# Designing a nanobody against tetratricopeptide repeat protein 7B-like

Target, tetratricopeptide repeat protein 7B-like from Fabaceae (possibly a single domain): MAMTGKLFEAQSLNKEAFISYSISLSIEPDYIPSINSTAKLLIKLGMQSLPLARSFLMNALRLEPTNQDAWFNLGLVSKMEGSLQQAADCFQAAYELALSTPVQKFE

Starting nanobody, numbered sequentially along the chain: EVQLVESGGGLVQAGGSLRLSCAASGRTFLLYNIGWFRQAPGKERTFVARIWGLDGSTYYADSVKGRFTISRDNAKNTVYLQMNSLKPEDTAIYYCAAKRIISLSDNYDYWGQGTQVTVSS

A model of the two together, with the target as the first chain:
């Protein structure tokens, strides 16, 4: 279901993507790629969805504190909410994690 | 790098209360696991309490549960330790310490200078 959600996103079918990620999380609640993808969709929906997006991202970081994608998206949420220092610190964390990630792991 | 400054220590009677502050600068504490430690004269430094900066979840040593409360103020980038029902055995230098959430190490890397708490009988 997570791969199906990414296909819908590529076609700008956001409602279908959200349903697919929701099904993925009902089967496997701790599947971080679906948590992150759900948060990204919530960010696209705008300011009223940011508290929920933050909640998903904080859950992802609780499960995997070194998740670069989650730190980057938390930075975006913080920036949109006007917390610019917090956003900068989150982006810095994502950047540091990107520098430590081995390149030969393209799977 | 985060820098930490403790304040609020002092002399207090047994049964009294004190509130310690740990002001963080340089970085938001949101990216850190922040803890309080204490060291009594001639003893090793021991854990007191910690707060996870991201979601505010807390954890306490058994010796302080129900008497001490760790909390935070995001706007002031400050962590507090409210100490109630103080006992003479709580007498120590209290240290604030921080560990980056992304660190793989179990060790706290950033330490304040400490603030003295003395509980008289």
């Amino acid at each position: 279901m997570a791969m199906t959600g990414k296909l819908f996103e590529a076609q700008s079918l956001n409602k279908e993507a959200f349903i697919s990620y929701s099904i993925s999380l009902s089967i496997e609640p701790d599947y971080i790629p679906s948590i992150n993808s759900t948060a990204k969709l919530l960010i696209k929906l705008g300011m009223q969805s940011l508290p929920l997006a933050r909640s998903f991202l904080m859950n992802a970081l609780r499960l995997e504190p070194t998740n670069q994608d989650a730190w980057f998206n938390l930075g975006l949420v913080s920036k949109m909410e006007g917390s610019l220092q917090q956003a900068a610190d989150c982006f810095q964390a994502a950047y540091e994690l990107a520098l430590s990630t081995p390149v030969q792991k393209f799977e | 790098e985060v820098q930490l400054v403790e304040s609020g220590g002092g002399l207090v009677q047994a049964g009294g209360s004190l509130r310690l502050s740990c002001a963080a600068s340089g970085r938001t504490f949101l990216l850190y696991n922040i803890g309080w430690f204490r060291q009594a004269p001639g003893k090793e430094r021991t854990f007191v309490a910690r707060i996870w900066g991201l979601d505010g979840s807390t954890y306490y040593a058994d010796s302080v549960k129900g008497r001490f409360t760790i909390s935070r103020d995001n706007a002031k980038n400050t962590v507090y330790l409210q100490m109630n029902s103080l006992k003479p055995e709580d007498t120590a230098i209290y240290y604030c310490a921080a560990k980056r959430i992304i660190s793989l190490s179990d060790n706290y890397d950033y330490w304040g200078q400490g603030t003295q708490v003395t509980v008289s009988s």

All structures and binding outcomes here are computed predictions, not measurements.

1. L30Y+W52F+S57I is predicted to stabilize the complex and becomes the baseline. In CDR1, Y30 keeps leucine's contact with target Q86 and adds packing and a hydrogen bond to target D89, although binder T28 loses its backbone bond there. In CDR2, F52 adds target L61, while I57 rests against target R62, which serine only grazed. Binder L54 also gains target W71 and L74. Broader packing plausibly helps, but no single replacement can be credited.

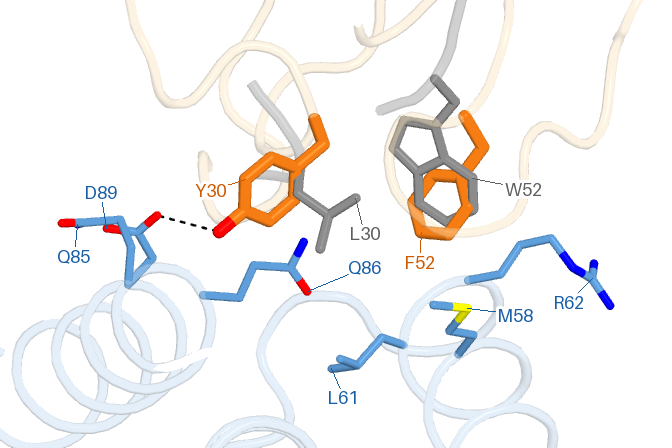
L30Y and W52F near target L61, R62, Q86 and D89, with old side chains gray, new ones orange and target residues blue. These views use one predicted model apiece and draw its polar contacts as dashes; a bond that most other predictions lack is treated as absent in the text.

2. Y30T+L54K+D55E scores far below the baseline, and no reliable binding pose emerges. Threonine probably cannot match tyrosine's reach to target D89. Lysine puts a charge where leucine met the target's hydrophobic L61, W71 and L74. Glutamate keeps the charge that paired D55 with target R62, but its extra length may not fit.

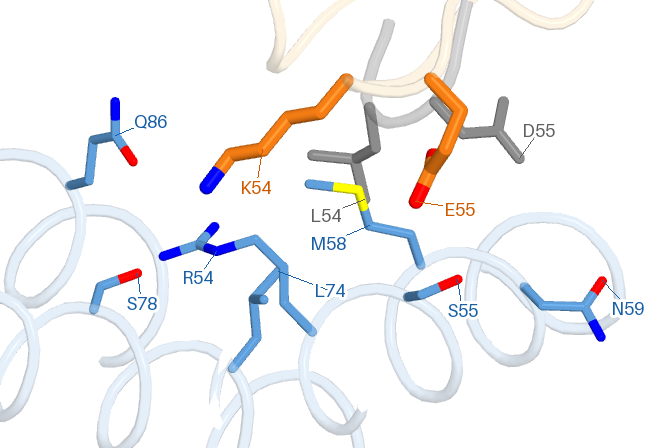
L54K and D55E laid onto the baseline pose, near target M58 and L74.

3. With L31F+R100S+I102L, predicted affinity falls sharply. The mutant has no dependable placement, so only the old contacts offer clues. Serine cannot reproduce the salt bridge from R100 in CDR3 to target E96, and the other replacements reshape two side chains that lay against target W71.

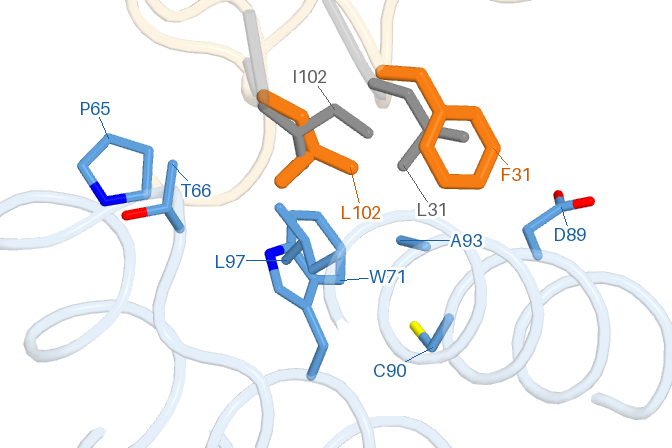
I102L and L31F superimposed on the baseline pose, near target W71, D89, A93 and L97.

4. Y59S+R100V ranks far lower, again without a convincing pose. Y59 in CDR2 only brushed target R62, whereas R100 paired with target E96. Losing that charge pair is the likelier cause, though the two replacements are not separated.

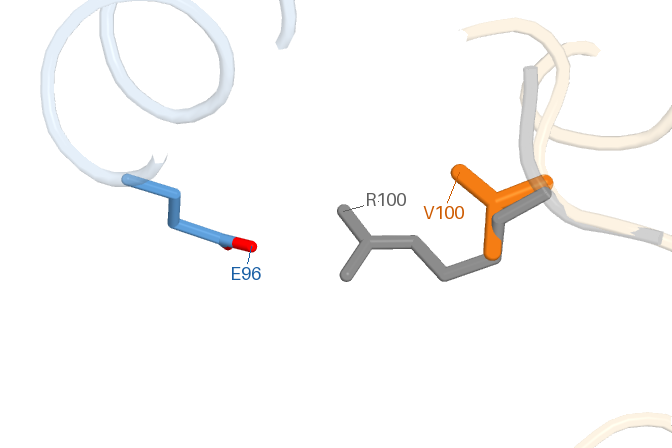
R100V overlaid on the baseline pose, beside target E96.

5. F52W+L54A is predicted to destabilize the complex greatly, leaving its arrangement uncertain. The starting design accommodated W52, so suspicion falls on A54. A lone methyl group is probably too small to cover target L61, W71 and L74 as leucine does.

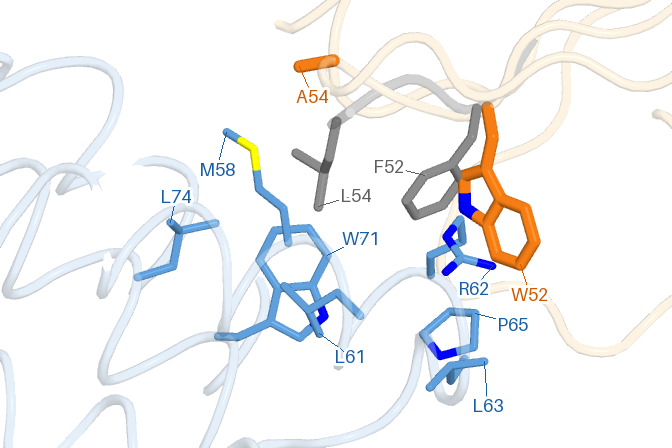
L54A and F52W laid onto the baseline pose, near target L61, R62, W71 and L74.

6. T28S+L31M scores far above the baseline and replaces it. T28 made only glancing contact with target D89, but S28 hydrogen-bonds to it, perhaps because an unbranched side chain positions its hydroxyl more freely. M31 touches the same target residues as leucine, W71 and D89, and its flexible chain may fit them more closely. Either or both could explain the gain.

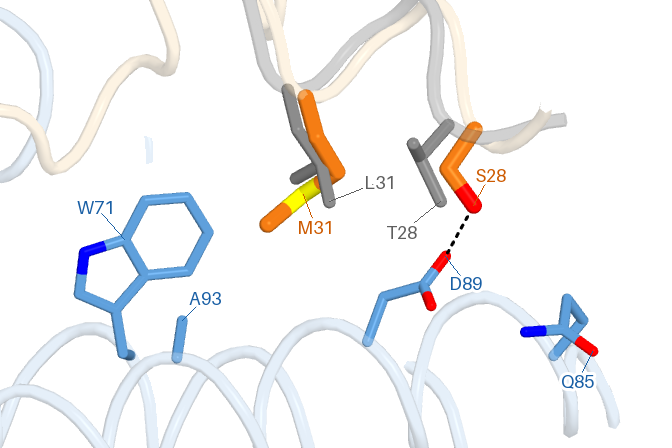
L31M and T28S near target W71, Q85, D89 and A93.

7. For I101V+I102S, predicted affinity drops steeply. Both smaller CDR3 residues still touch target W71, but V101 loses target P65, and S102 loses target A93, E96 and L97. Binder L54 also leaves target L74. This largely nonpolar surface appears to need more hydrophobic bulk than the pair supplies.

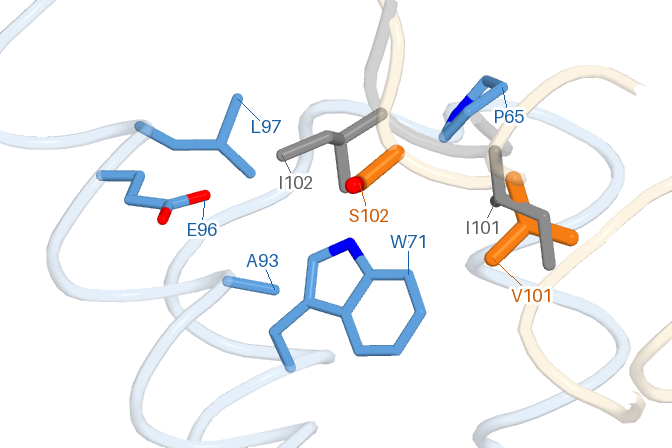
I102S and I101V near target P65, W71, A93, E96 and L97.

8. I101Y+L104A+D109P ranks far below the baseline. Y101 keeps target P65 and W71 and adds packing on target L61, with a hydrogen bond to its backbone. However, A104 gives up target T66, and binder F52, L54 and D55 lose target R62, L74 and M58, respectively. Position 109 has no stable contact either way, but proline restricts the backbone and could distort CDR3.

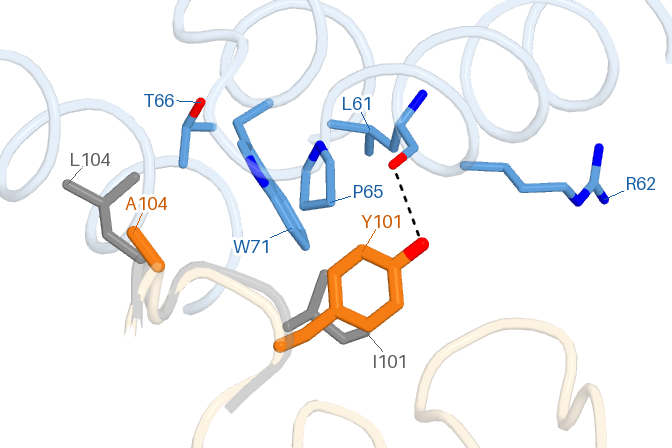
I101Y and L104A near target L61, R62, P65, T66 and W71.

9. Y30L+F52V+I102R is predicted to destabilize the complex severely, and no trustworthy pose remains. Leucine lacks the hydroxyl that bonded to target D89, and valine offers target R62 less surface than phenylalanine. Arginine brings a charge to target W71, A93 and L97, a cost that nearby target E96 may not offset.

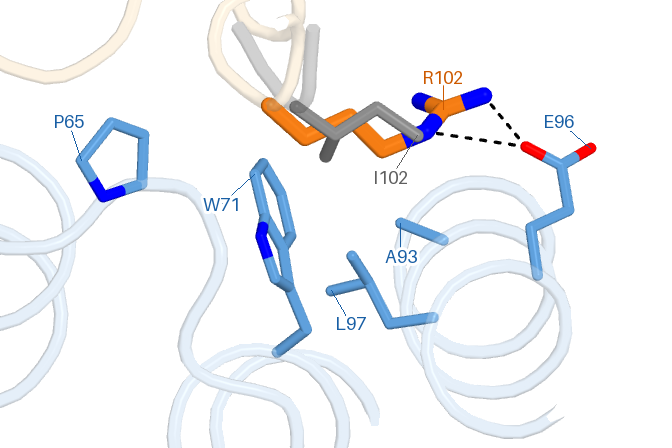
I102R near target W71, A93, E96 and L97.

10. S28A+Y59V scores below the baseline. Without a hydroxyl, A28 loses the hydrogen bond and only skims target D89, while V59 gives up tyrosine's faint contact with target R62. Binder Y30 gains packing on target D89, apparently too little to compensate. The result suggests that the S28 bond is useful, though the pose survives without it.

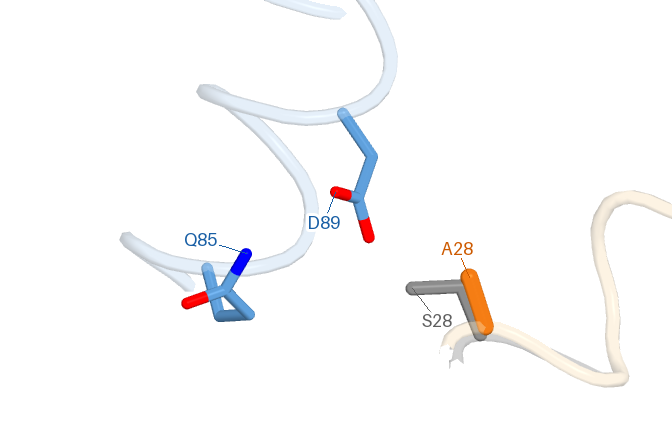
S28A beside target Q85 and D89.

11. Predicted affinity falls a long way with S28H+F52Y+R100K, and the docking becomes uncertain. Histidine may be too bulky for serine's place beside target D89. Tyrosine adds a hydroxyl to the ring that met target R62. Lysine stays positive but lacks arginine's reach and hydrogen-bonding geometry toward target E96. Chemically similar residues need not be interchangeable.

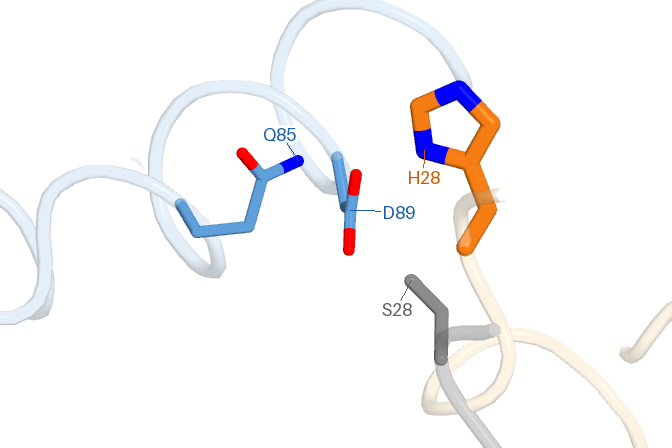
S28H beside target Q85 and D89.

12. Y30K+M31N ranks much lower and yields no credible pose. Lysine might seem a good partner for acidic target D89, but it sacrifices the ring that lay against target Q86. Asparagine is shorter and more polar than methionine, and probably covers target W71 poorly.

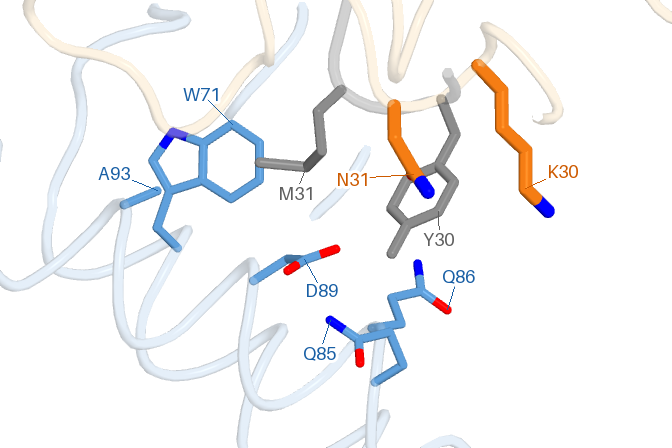
Y30K and M31N near target W71, Q86 and D89.

13. Y30K+M31K+I57N also scores far below the baseline, with the binding mode unresolved. Two positive charges near target D89 apparently cannot make up for the side chains removed. K31 places a charge where methionine met target W71, and N57 weakens the nonpolar surface offered to target R62.

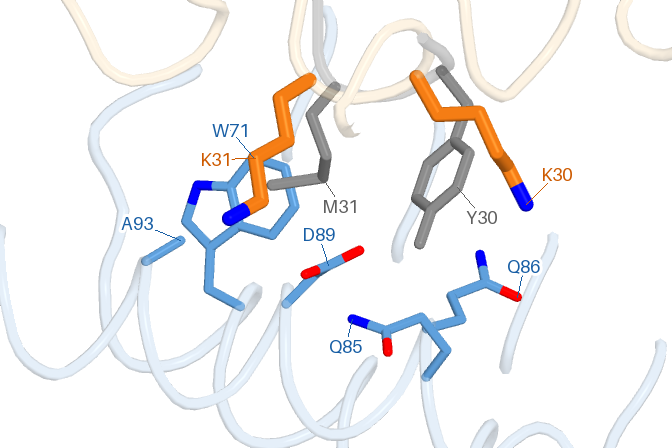
Y30K and M31K superimposed on the baseline pose, near target W71, Q86 and D89.

14. M31L+G56P+I57S is predicted to destabilize the complex substantially. L31 still meets target W71 and D89, S57 still meets target R62, and position 56 has no lasting contact either way. Only binder D55's packing on target M58 disappears, so the contacts explain little. Proline may forbid a CDR2 turn that glycine allows, or the two reversions may fit less snugly.

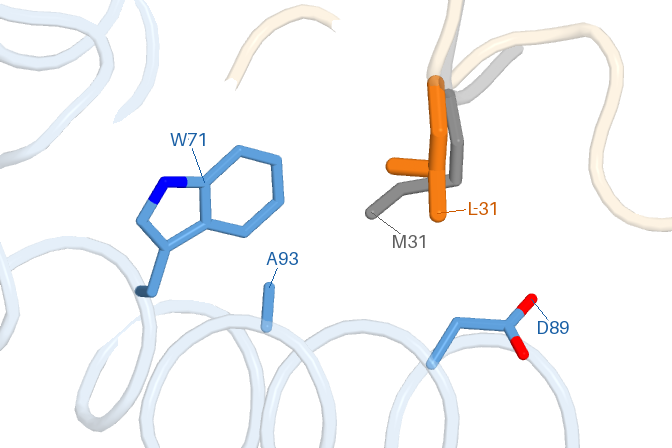
M31L near target W71, D89 and A93.

15. With Y30R+I57V+I102F, predicted affinity falls markedly. V57 retains target R62, and F102 retains target W71, A93, E96 and L97, though perhaps with a poorer fit. The visible loss is at position 30, where arginine holds neither target Q86 nor D89. An opposite charge nearby does not guarantee a salt bridge.

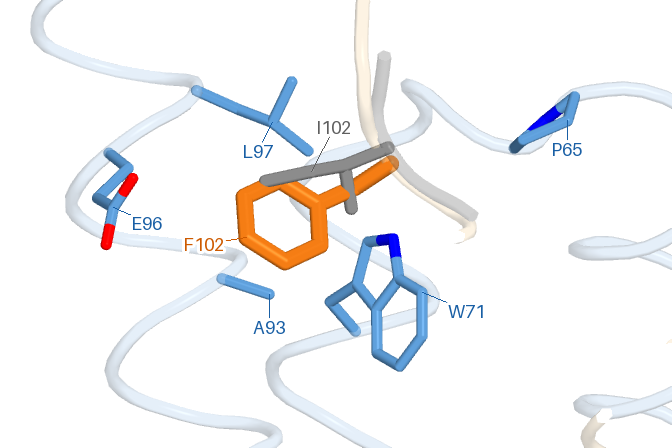
I102F near target W71, A93, E96 and L97.

16. I34M+T58A+I101Y ranks higher and becomes the baseline. Y101 keeps target P65 and W71 and extends to target L61. Binder Y59 gains a hydrogen bond to target R62 and binder Y30 gains packing on target D89, while binder L104 loses target T66. Positions 34 and 58 make no persistent target contact, so any effect is presumably indirect. Since mutant 8 also carried Y101, its outcome seems to depend on the accompanying replacements.

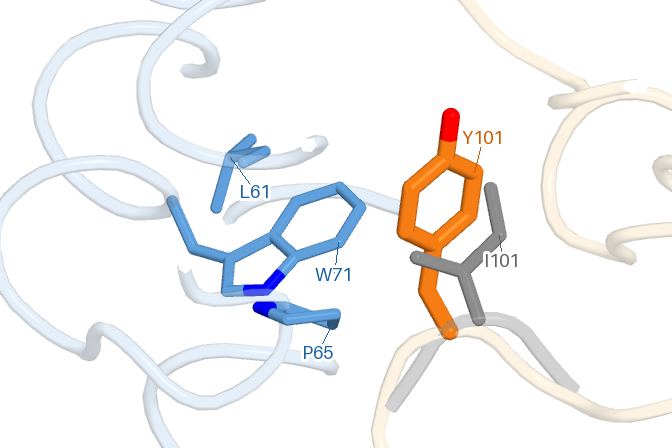
I101Y near target L61, P65 and W71.

17. S28G+Y30I+F52M scores far below this baseline and cannot be placed reliably. Glycine and isoleucine remove both hydroxyls that bonded to target D89. Methionine removes the aromatic face beside target R62, a type of surface that generally suits arginine.

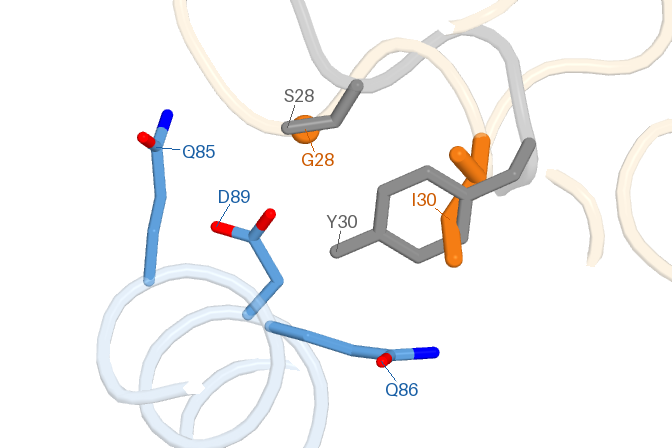
Y30I and S28G near target Q85, Q86 and D89.

18. M31L+Y101V+N107E is predicted to destabilize the complex strongly, with no well-defined pose. Valine probably cannot span target L61, P65 and W71 as tyrosine does, and leucine alters the fit against target W71 and D89. N107 had no consistent target contact, so the role of its replacement is unclear.

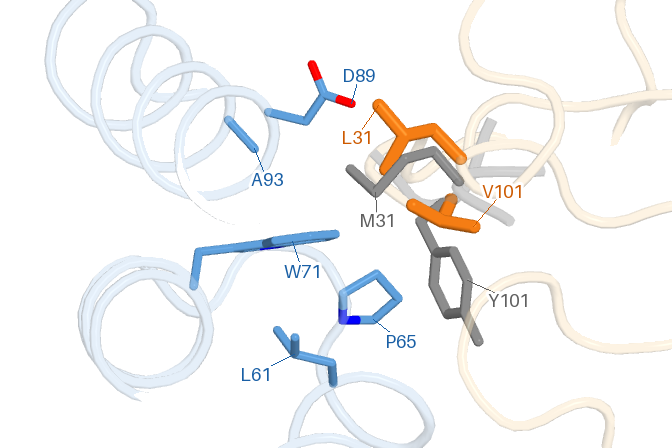
M31L and Y101V near target L61, P65, W71, D89 and A93.

The best design overall is mutant 16, which ranks far above the start and has a moderately confident predicted interface. It carries T28S+L30Y+L31M+I34M+W52F+S57I+T58A+I101Y.

Final sequence: EVQLVESGGGLVQAGGSLRLSCAASGRSFYMYNMGWFRQAPGKERTFVARIFGLDGIAYYADSVKGRFTISRDNAKNTVYLQMNSLKPEDTAIYYCAAKRYISLSDNYDYWGQGTQVTVSS

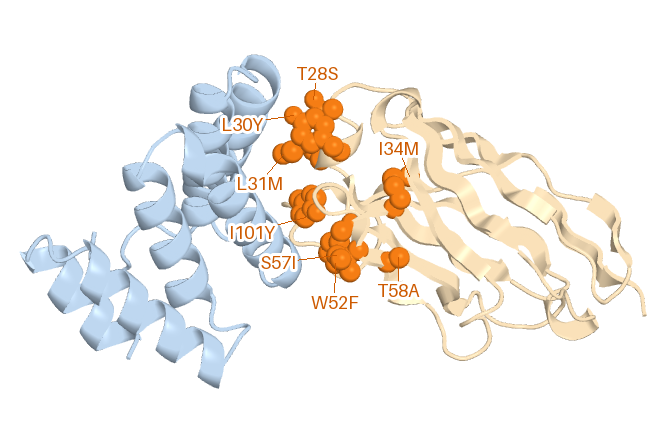
The final complex, with the target pale blue, the binder pale orange and side chains that differ from the start as orange spheres.

The predictions favor a binder that covers the hydrophobic, mostly helical surface around target W71 with substantial side chains. Binder M31 meets W71 itself, binder L54 extends to target M58, L61 and L74, binder Y101 to target L61 and P65, and binder I102 to target A93 and L97.

Around this center, three charged target residues call for specific partners. Target D89 takes a salt bridge from binder R27, which is never varied, and hydrogen bonds from the small S28 and aromatic Y30. Target R62 takes a salt bridge from binder D55, a hydrogen bond from Y59, and packing from F52 and I57. Target E96 pairs with binder R100.

The predictions disfavor small or charged residues at the binder's hydrophobic positions, any tested substitute for Y30 or R100, and the tested prolines in CDR2 and CDR3. Because every mutant combines replacements, these preferences remain inferences about individual positions.